# Reviewing a minibinder against a TraB/GumN family protein

This site combines exposed strands, whose backbones need hydrogen-bond partners, with greasy side chains that need cover and arginines along the rim. A binder has to accommodate all of them in one fold. The target is a TraB/GumN family protein from Sphaerotilaceae, possibly a single domain of it.

Target sequence: MSARATKPLAAPPAALARRPALLQLSTLMLLEARRDGFDVGFGQDLMLLARAKADSRPVQSLESVEEQLAALEPTAAELPAVVDGALKQLQRGQVRAPLRKLADAWARGDMKTLGSYERWCRCADTPAERAWLKRVNDDRNVQLAARIDALHGAGQRLLVAVGALHMAGPEALPVLLAQRGFTVEAVHLAK

The 64-residue starting design: SRSPDILLVSGPADNGTAYRLTSPDDRDRANDRIVFVSAFFFLLLLLDSDDDDVDEYFRAFDEE

In silico complex, binder last:
Amino acid sequence: MSARATKPLAAPPAALARRPALLQLSTLMLLEARRDGFDVGFGQDLMLLARAKADSRPVQSLESVEEQLAALEPTAAELPAVVDGALKQLQRGQVRAPLRKLADAWARGDMKTLGSYERWCRCADTPAERAWLKRVNDDRNVQLAARIDALHGAGQRLLVAVGALHMAGPEALPVLLAQRGFTVEAVHLAK
Amino acid sequence: SRSPDILLVSGPADNGTAYRLTSPDDRDRANDRIVFVSAFFFLLLLLDSDDDDVDEYFRAFDEE
């Protein structure tokens, strides 16, 4: 009998391979979103990337794939609460109403509602969940703003597309960029 | 009109969620770059942009 009886199966990206419960829960929440007609296969970044490539415009992500996955990964201390919280939301049918509220606030540009996301998402009931949520959004904003500033300082003009939660609250990107010395002006784009 | 130094976008083009950023330095910048943040955490919630929104983002960025 071979001493090399087992080899890890070919795995998805390494960070996801170590978090199968989180992957399964994300998939189940994705399926719940599709029941309300949300298209979860496309994001602003994917649409922007496709158009920029079609137009031969230079494109850059502010984070590597590894940085994005690491930023989203709960710590070992946080993981049980994050998984349990997601399970409870799914079991209690509490996925669709917060998703609809988020989508409606997004569509209206209601930054006040978006900035209070942790109070109504039912995803932040424990300190561990709140810490995780803060790390995946507000704490990321600090480095994101710094990288935007650095690209600009290196002589770039930038079109920056981000998820709407990064734009809301006291640690939002517009706030952080104003603190870095930019004049920040909200604009209404045509049509 | 003068193109913005940074156009920061996050929502439907016509609802006031875009920001024009200008720097106090007066340098002309010749290199354009499209920059995005993967929002995996909110992939389920913020995925529904369409070609019209993307067209308006680029039009406003180019401002010609």

All structures and binding outcomes here are computed, not measured. Each step modifies the current lead, initially the starting design. Changed residues belong to the binder, and the partners they contact belong to the target.

## 1. A18M and E56I

Ala18 pairs with the backbone of the target's Val187 and touches Leu189, while Glu56 rests against Ala190. No change in binding is predicted. Met18 adds packing on Val187 and Ile56 reaches Leu189 and Lys191, but lost hydrogen bonds nearby may offset this.

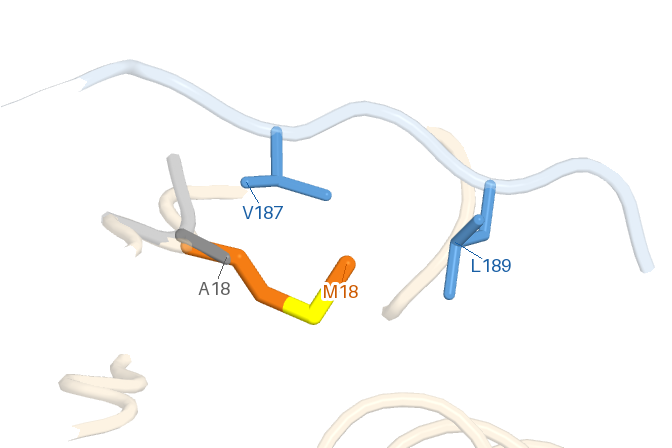
A18M beside target Val187 and Leu189, with the old side chain gray, the new one orange and target residues blue. In every panel, a dashed line is a polar contact in that particular model; the text follows the consensus of the predictions, so the two can differ.

## 2. S23T and L44S

Ser23 touches the target's Phe182, and Leu44 has no steady partner. These changes should leave binding no different. Thr23 adds contact with His152 and Ser44 hydrogen-bonds to Asp45, while the binder's Ser38 loses its bond to target Gln68.

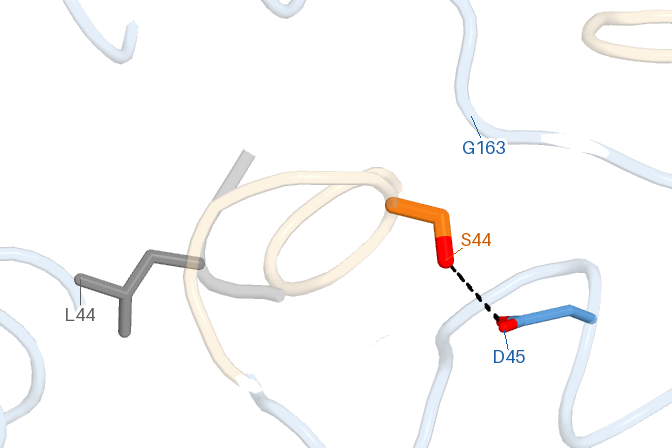
L44S near target Asp45 and Gly163, with the old binder laid onto the new pose.

## 3. R29K and D32E

Arg29 hydrogen-bonds to the target's His152 and lies along Gly155 to Arg157; Asp32 forms a salt bridge with Arg157. The variant is predicted to bind as strongly as before. Lys29 only grazes Gly155, and Glu32 switches its bridge to Arg57, suggesting that the original polar contacts are dispensable.

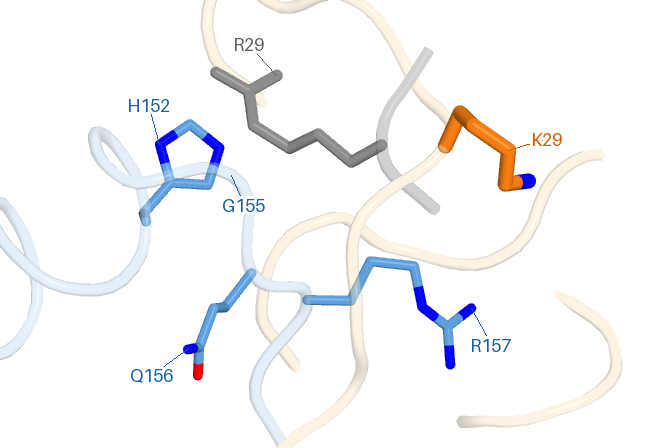
R29K with target His152, Gly155, Gln156 and Arg157.

## 4. P4Y and F41L

The backbone of Pro4 bonds to the target's Arg157, and Phe41 brushes Leu72. The binding outlook is likely neutral. Tyr4 loses that bond and Leu41 only skims Ser26 and Leu72, so neither position seems to contribute much here.

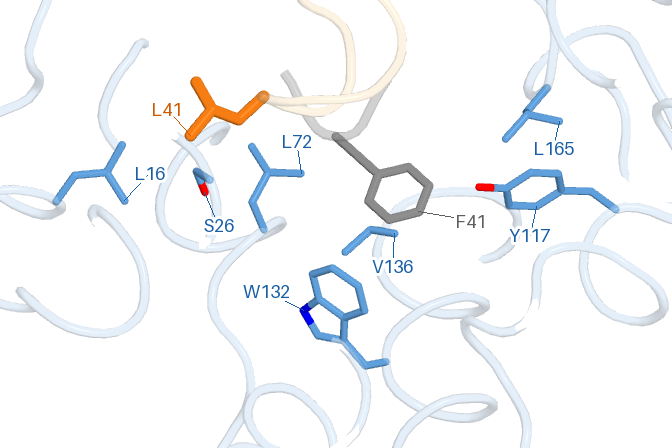
F41L among target residues including Ser26, Leu72 and Trp132.

## 5. I6Y and T22N

Ile6 nestles against the target's His152, Leu158 and Phe182, while Thr22 pairs with the backbone of Thr183. The predicted result is a decrease in binding. Both new residues make backbone bonds, but Tyr6 loses the packing of isoleucine. Its ring may fit this hydrophobic niche poorly, although asparagine, a weaker strand former, could share the blame.

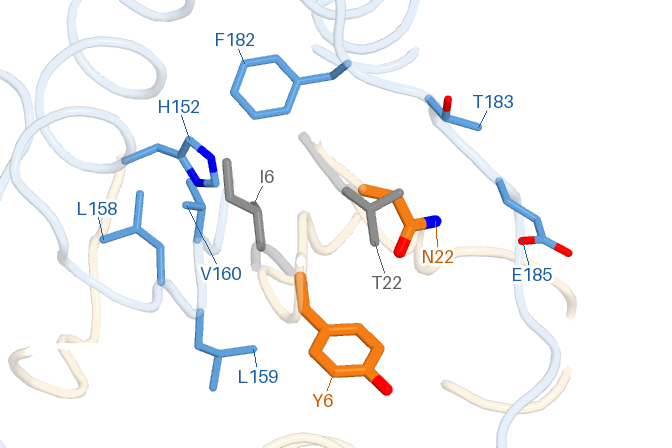
I6Y and T22N with target His152, Leu158, Phe182 and Thr183.

## 6. F42L and L44Y

Neither Phe42 nor Leu44, both in the binder's first helix, touches the target consistently. The changes should make no difference to binding. Leu42 reaches the target's Leu30, and Tyr44 meets Val136 and Leu165. The contacts do not explain why this extra packing brings no gain.

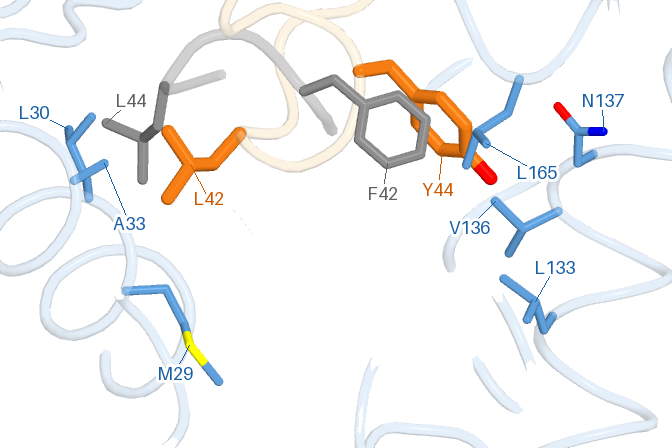
L44Y and F42L near target Leu30, Val136 and Leu165, with the old binder laid onto the new pose.

## 7. L7I and F58K

Leu7 pairs with the target's Leu158 and Val160 and packs against Leu159. Phe58, in the second helix, covers Leu48, Arg51, Ala52, Arg57 and Leu159. This variant is predicted to bind more weakly. The pose shifts, and Ile7 retains its contacts while Lys58 has no stable partner. The lysine is the likelier cause, since it puts a positive charge where a ring lay among leucines and arginines.

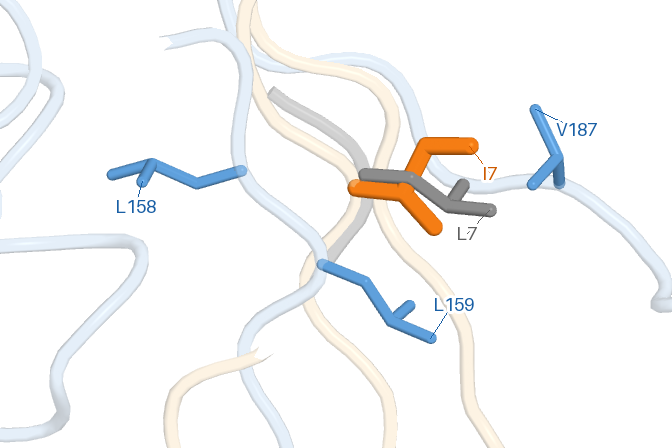
L7I with target Leu158, Leu159 and Val187.

## 8. Y57F and D62T

Tyr57 hydrogen-bonds to the target's Gln44 and touches Leu189; Asp62 forms a salt bridge with Arg57. The outlook for binding is probably neutral. Phe57 packs against both of tyrosine's partners, while Thr62 hardly reaches Arg57. Neither the hydroxyl nor the salt bridge appears essential.

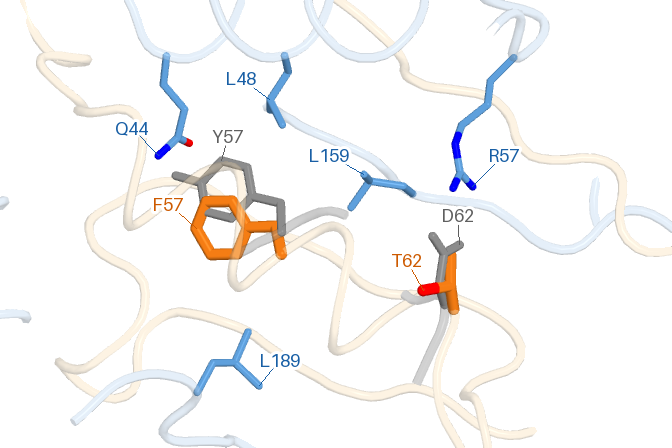
Y57F and D62T with target Gln44, Arg57 and Leu189.

## 9. P4D and D55Q

Pro4 has its backbone bond to the target's Arg157, and Asp55 pairs with the charge of Arg51. The computed effect on binding is negligible. Asp4 and Gln55 make only glancing contact with those arginines. Such rim interactions may be worth little because water competes for them.

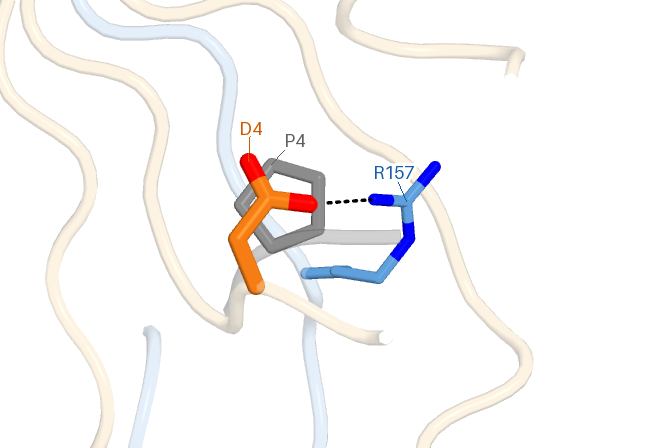
P4D beside target Arg157.

## 10. D14G and R20N

Asp14 bonds through its backbone to the target's His188 and touches Lys191. Arg20 pairs with the backbone of Glu185 and leans on Val187. Making these changes should leave binding where it was. Both backbone interactions survive, and Gly14 adds pairing with Leu189, consistent with the main chain doing most of the work.

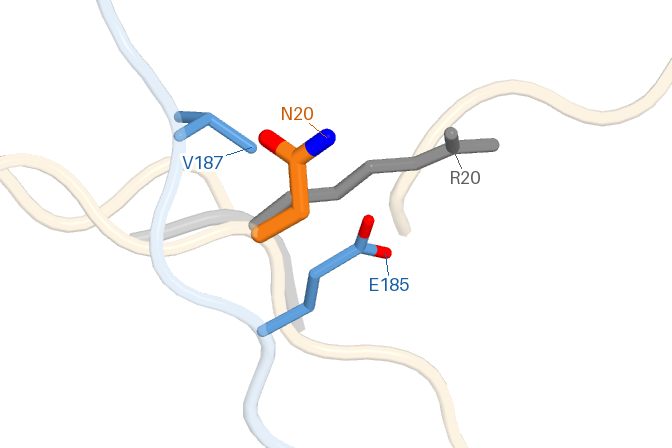
R20N with target Glu185 and Val187.

## 11. R33P and D48P

Arg33, in the third strand, pairs with the target's Arg157 and Leu159, bonds to Gln156 and touches Pro58 and Gln60. Asp48 grazes Phe42 and Trp106. The binder is expected to hold on as strongly as before. Both prolines make only faint contact. Proline lacks a backbone NH to donate, but the binder's Ile34 now pairs with target Leu159, which may compensate.

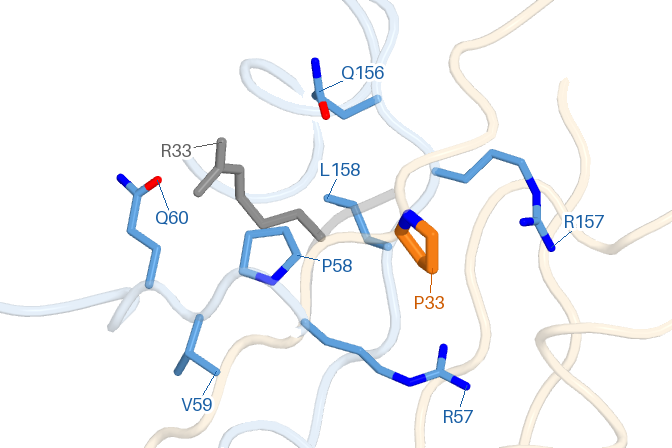
R33P among target Arg57, Pro58, Gln156 and Arg157.

## 12. L7S and D62H

Leu7 packs against the target's Leu159, and Asp62 holds its salt bridge to Arg57. The binding outlook is likely negative. Ser7 keeps the strand pairing but loses the packing, and His62 has no lasting contact. Since the bridge also disappears in step 8 without a predicted penalty, losing the hydrophobic side chain at position 7 is the more plausible cause.

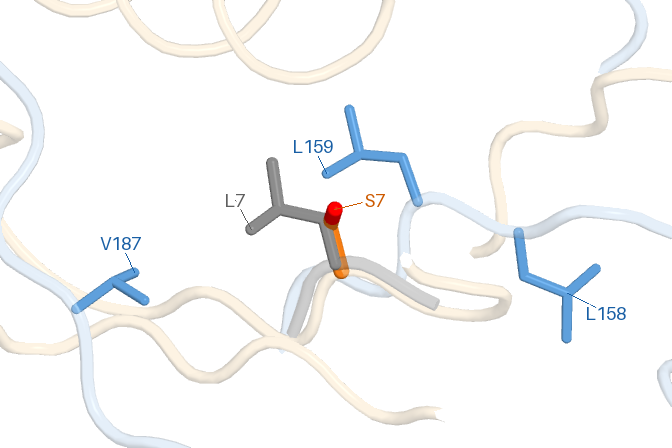
L7S with target Leu158, Leu159 and Val187.

## 13. P4Y and S10Y

Pro4 bonds to the target's Arg157. Ser10 bonds through its backbone to Trp106 and touches Val162 and Met167. The prediction shows essentially no change in binding. Tyr4 again barely engages, while Tyr10 packs against Met111, Ala164 and Met167. The ring seems to fit, though neighbouring binder residues lose contacts.

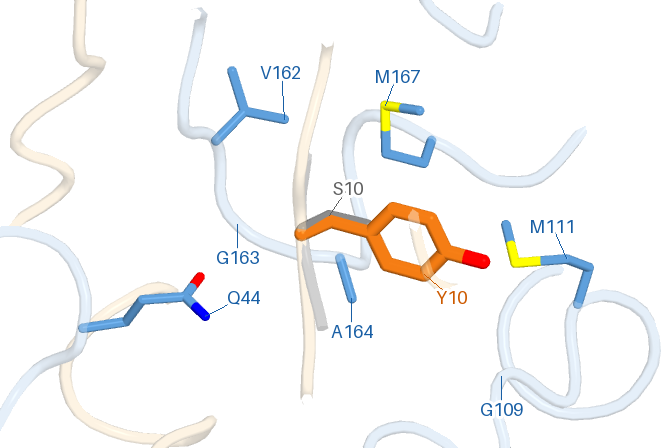
S10Y with target Met111, Val162, Ala164 and Met167.

## 14. D48P and S49I

In the loop between the binder's helices, Asp48 brushes the target's Phe42 and Trp106, and Ser49 touches Gln44. These changes should make binding tighter, and the variant becomes the current lead. Pro48 packs on Phe38, while Ile49 pairs with the backbone of Phe42 and rests against Gln44 and Met47. Nonpolar residues plausibly suit this aromatic and methionine surface better. D48P brings no predicted gain alongside R33P in step 11, which points toward Ile49 or the combination without isolating either.

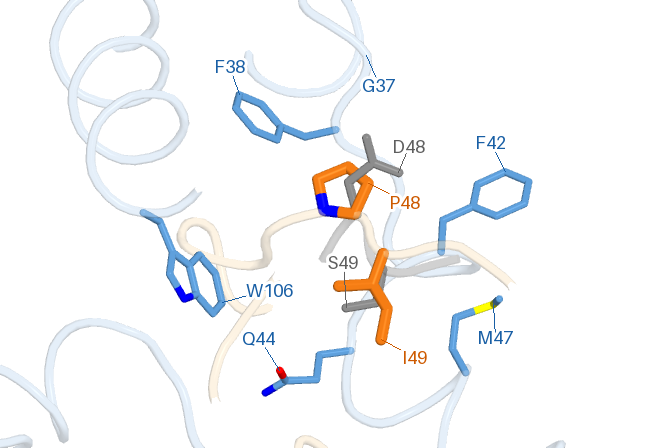
S49I and D48P with target Phe38, Phe42, Gln44 and Met47.

## 15. R29F and L46I

In the current lead, Arg29 packs only against the target's Arg157, and Leu46 against Val40. With both changes, the binder is predicted to bind more strongly, so they are carried forward too. Phe29 lies across His152, Gly155, Gln156 and Arg157. Ile46 fits among Leu30, Phe38, Asp39, Val40 and Leu99. A flat ring on the rim and a branched side chain in a largely hydrophobic pocket could each help, but their shares are unknown.

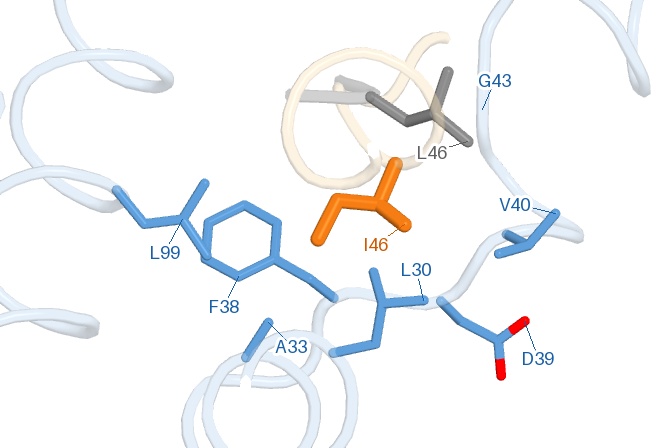
L46I among target Leu30, Phe38, Val40 and Leu99.

## 16. N15S and V37G

Asn15 bonds to the backbone of the target's Trp106 and touches Arg108 and Gly109. Val37 pairs with Ala161 and packs against Leu62, Leu144 and Val162. The likely effect on binding is neutral, leaving the current lead in place. Ser15 makes only slight contact, and Gly37 keeps just the backbone pairing. The contacts do not explain why losing this much packing is tolerated.

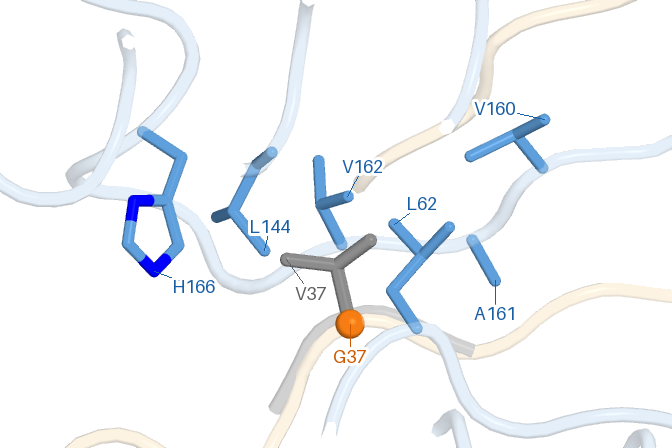
V37G with target Leu62, Leu144, Ala161 and Val162.

## 17. P12A and L21F

Pro12 sits against the target's Trp106 and Ala107, and Leu21 against Leu177, Phe182 and Val184. Predicted binding decreases, and the changes are dropped. Ala12 has no steady contact, whereas Phe21 keeps leucine's partners and adds Pro174. Losing proline's packing and loop rigidity is a reasonable explanation, though crowding by Phe21 cannot be excluded.

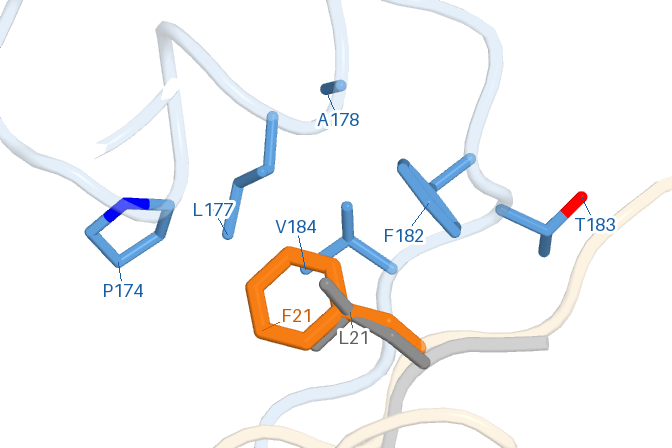
L21F with target Pro174, Leu177, Phe182 and Val184.

## What this target wants

The best design comes from step 15 and carries R29F, L46I, D48P and S49I. Its predicted binding is far better than that of the starting design, and its interface is modelled with confidence.

Final sequence: SRSPDILLVSGPADNGTAYRLTSPDDRDFANDRIVFVSAFFFLLLILPIDDDDVDEYFRAFDEE

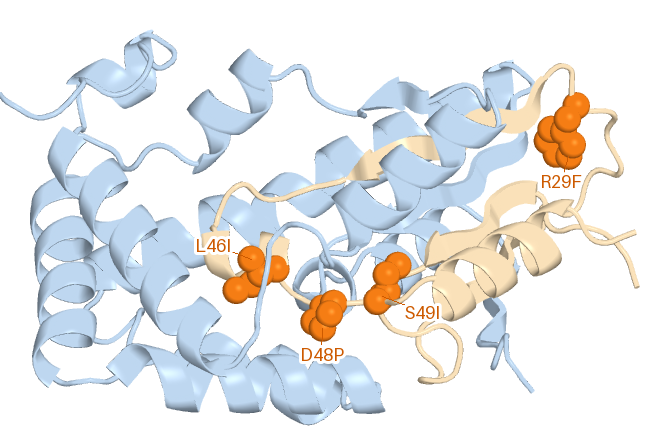
The final complex, with the target pale blue, the binder pale orange and the changed side chains as orange spheres.

The predictions favor a binder built on strand pairing: its first and third strands flank the target's Leu158 to Val162 segment, and its second follows Thr183 to Val187. On that framework, they favor aliphatic side chains at binder positions 6 and 7, an aromatic at 58, and keeping Pro12 and Leu21. The predicted gains come with Pro48 and Ile49, then Phe29 and Ile46, which add nonpolar packing around the target's Phe38 to Met47 stretch and beside His152.

Avoid tyrosine at binder position 6, serine at 7, lysine at 58 and the P12A and L21F combination, remembering that each setback involves paired changes. The salt bridges from binder positions 32, 55 and 62 look negotiable, and extra bulk at 10, 18 or 44 brings no predicted benefit in the combinations tried.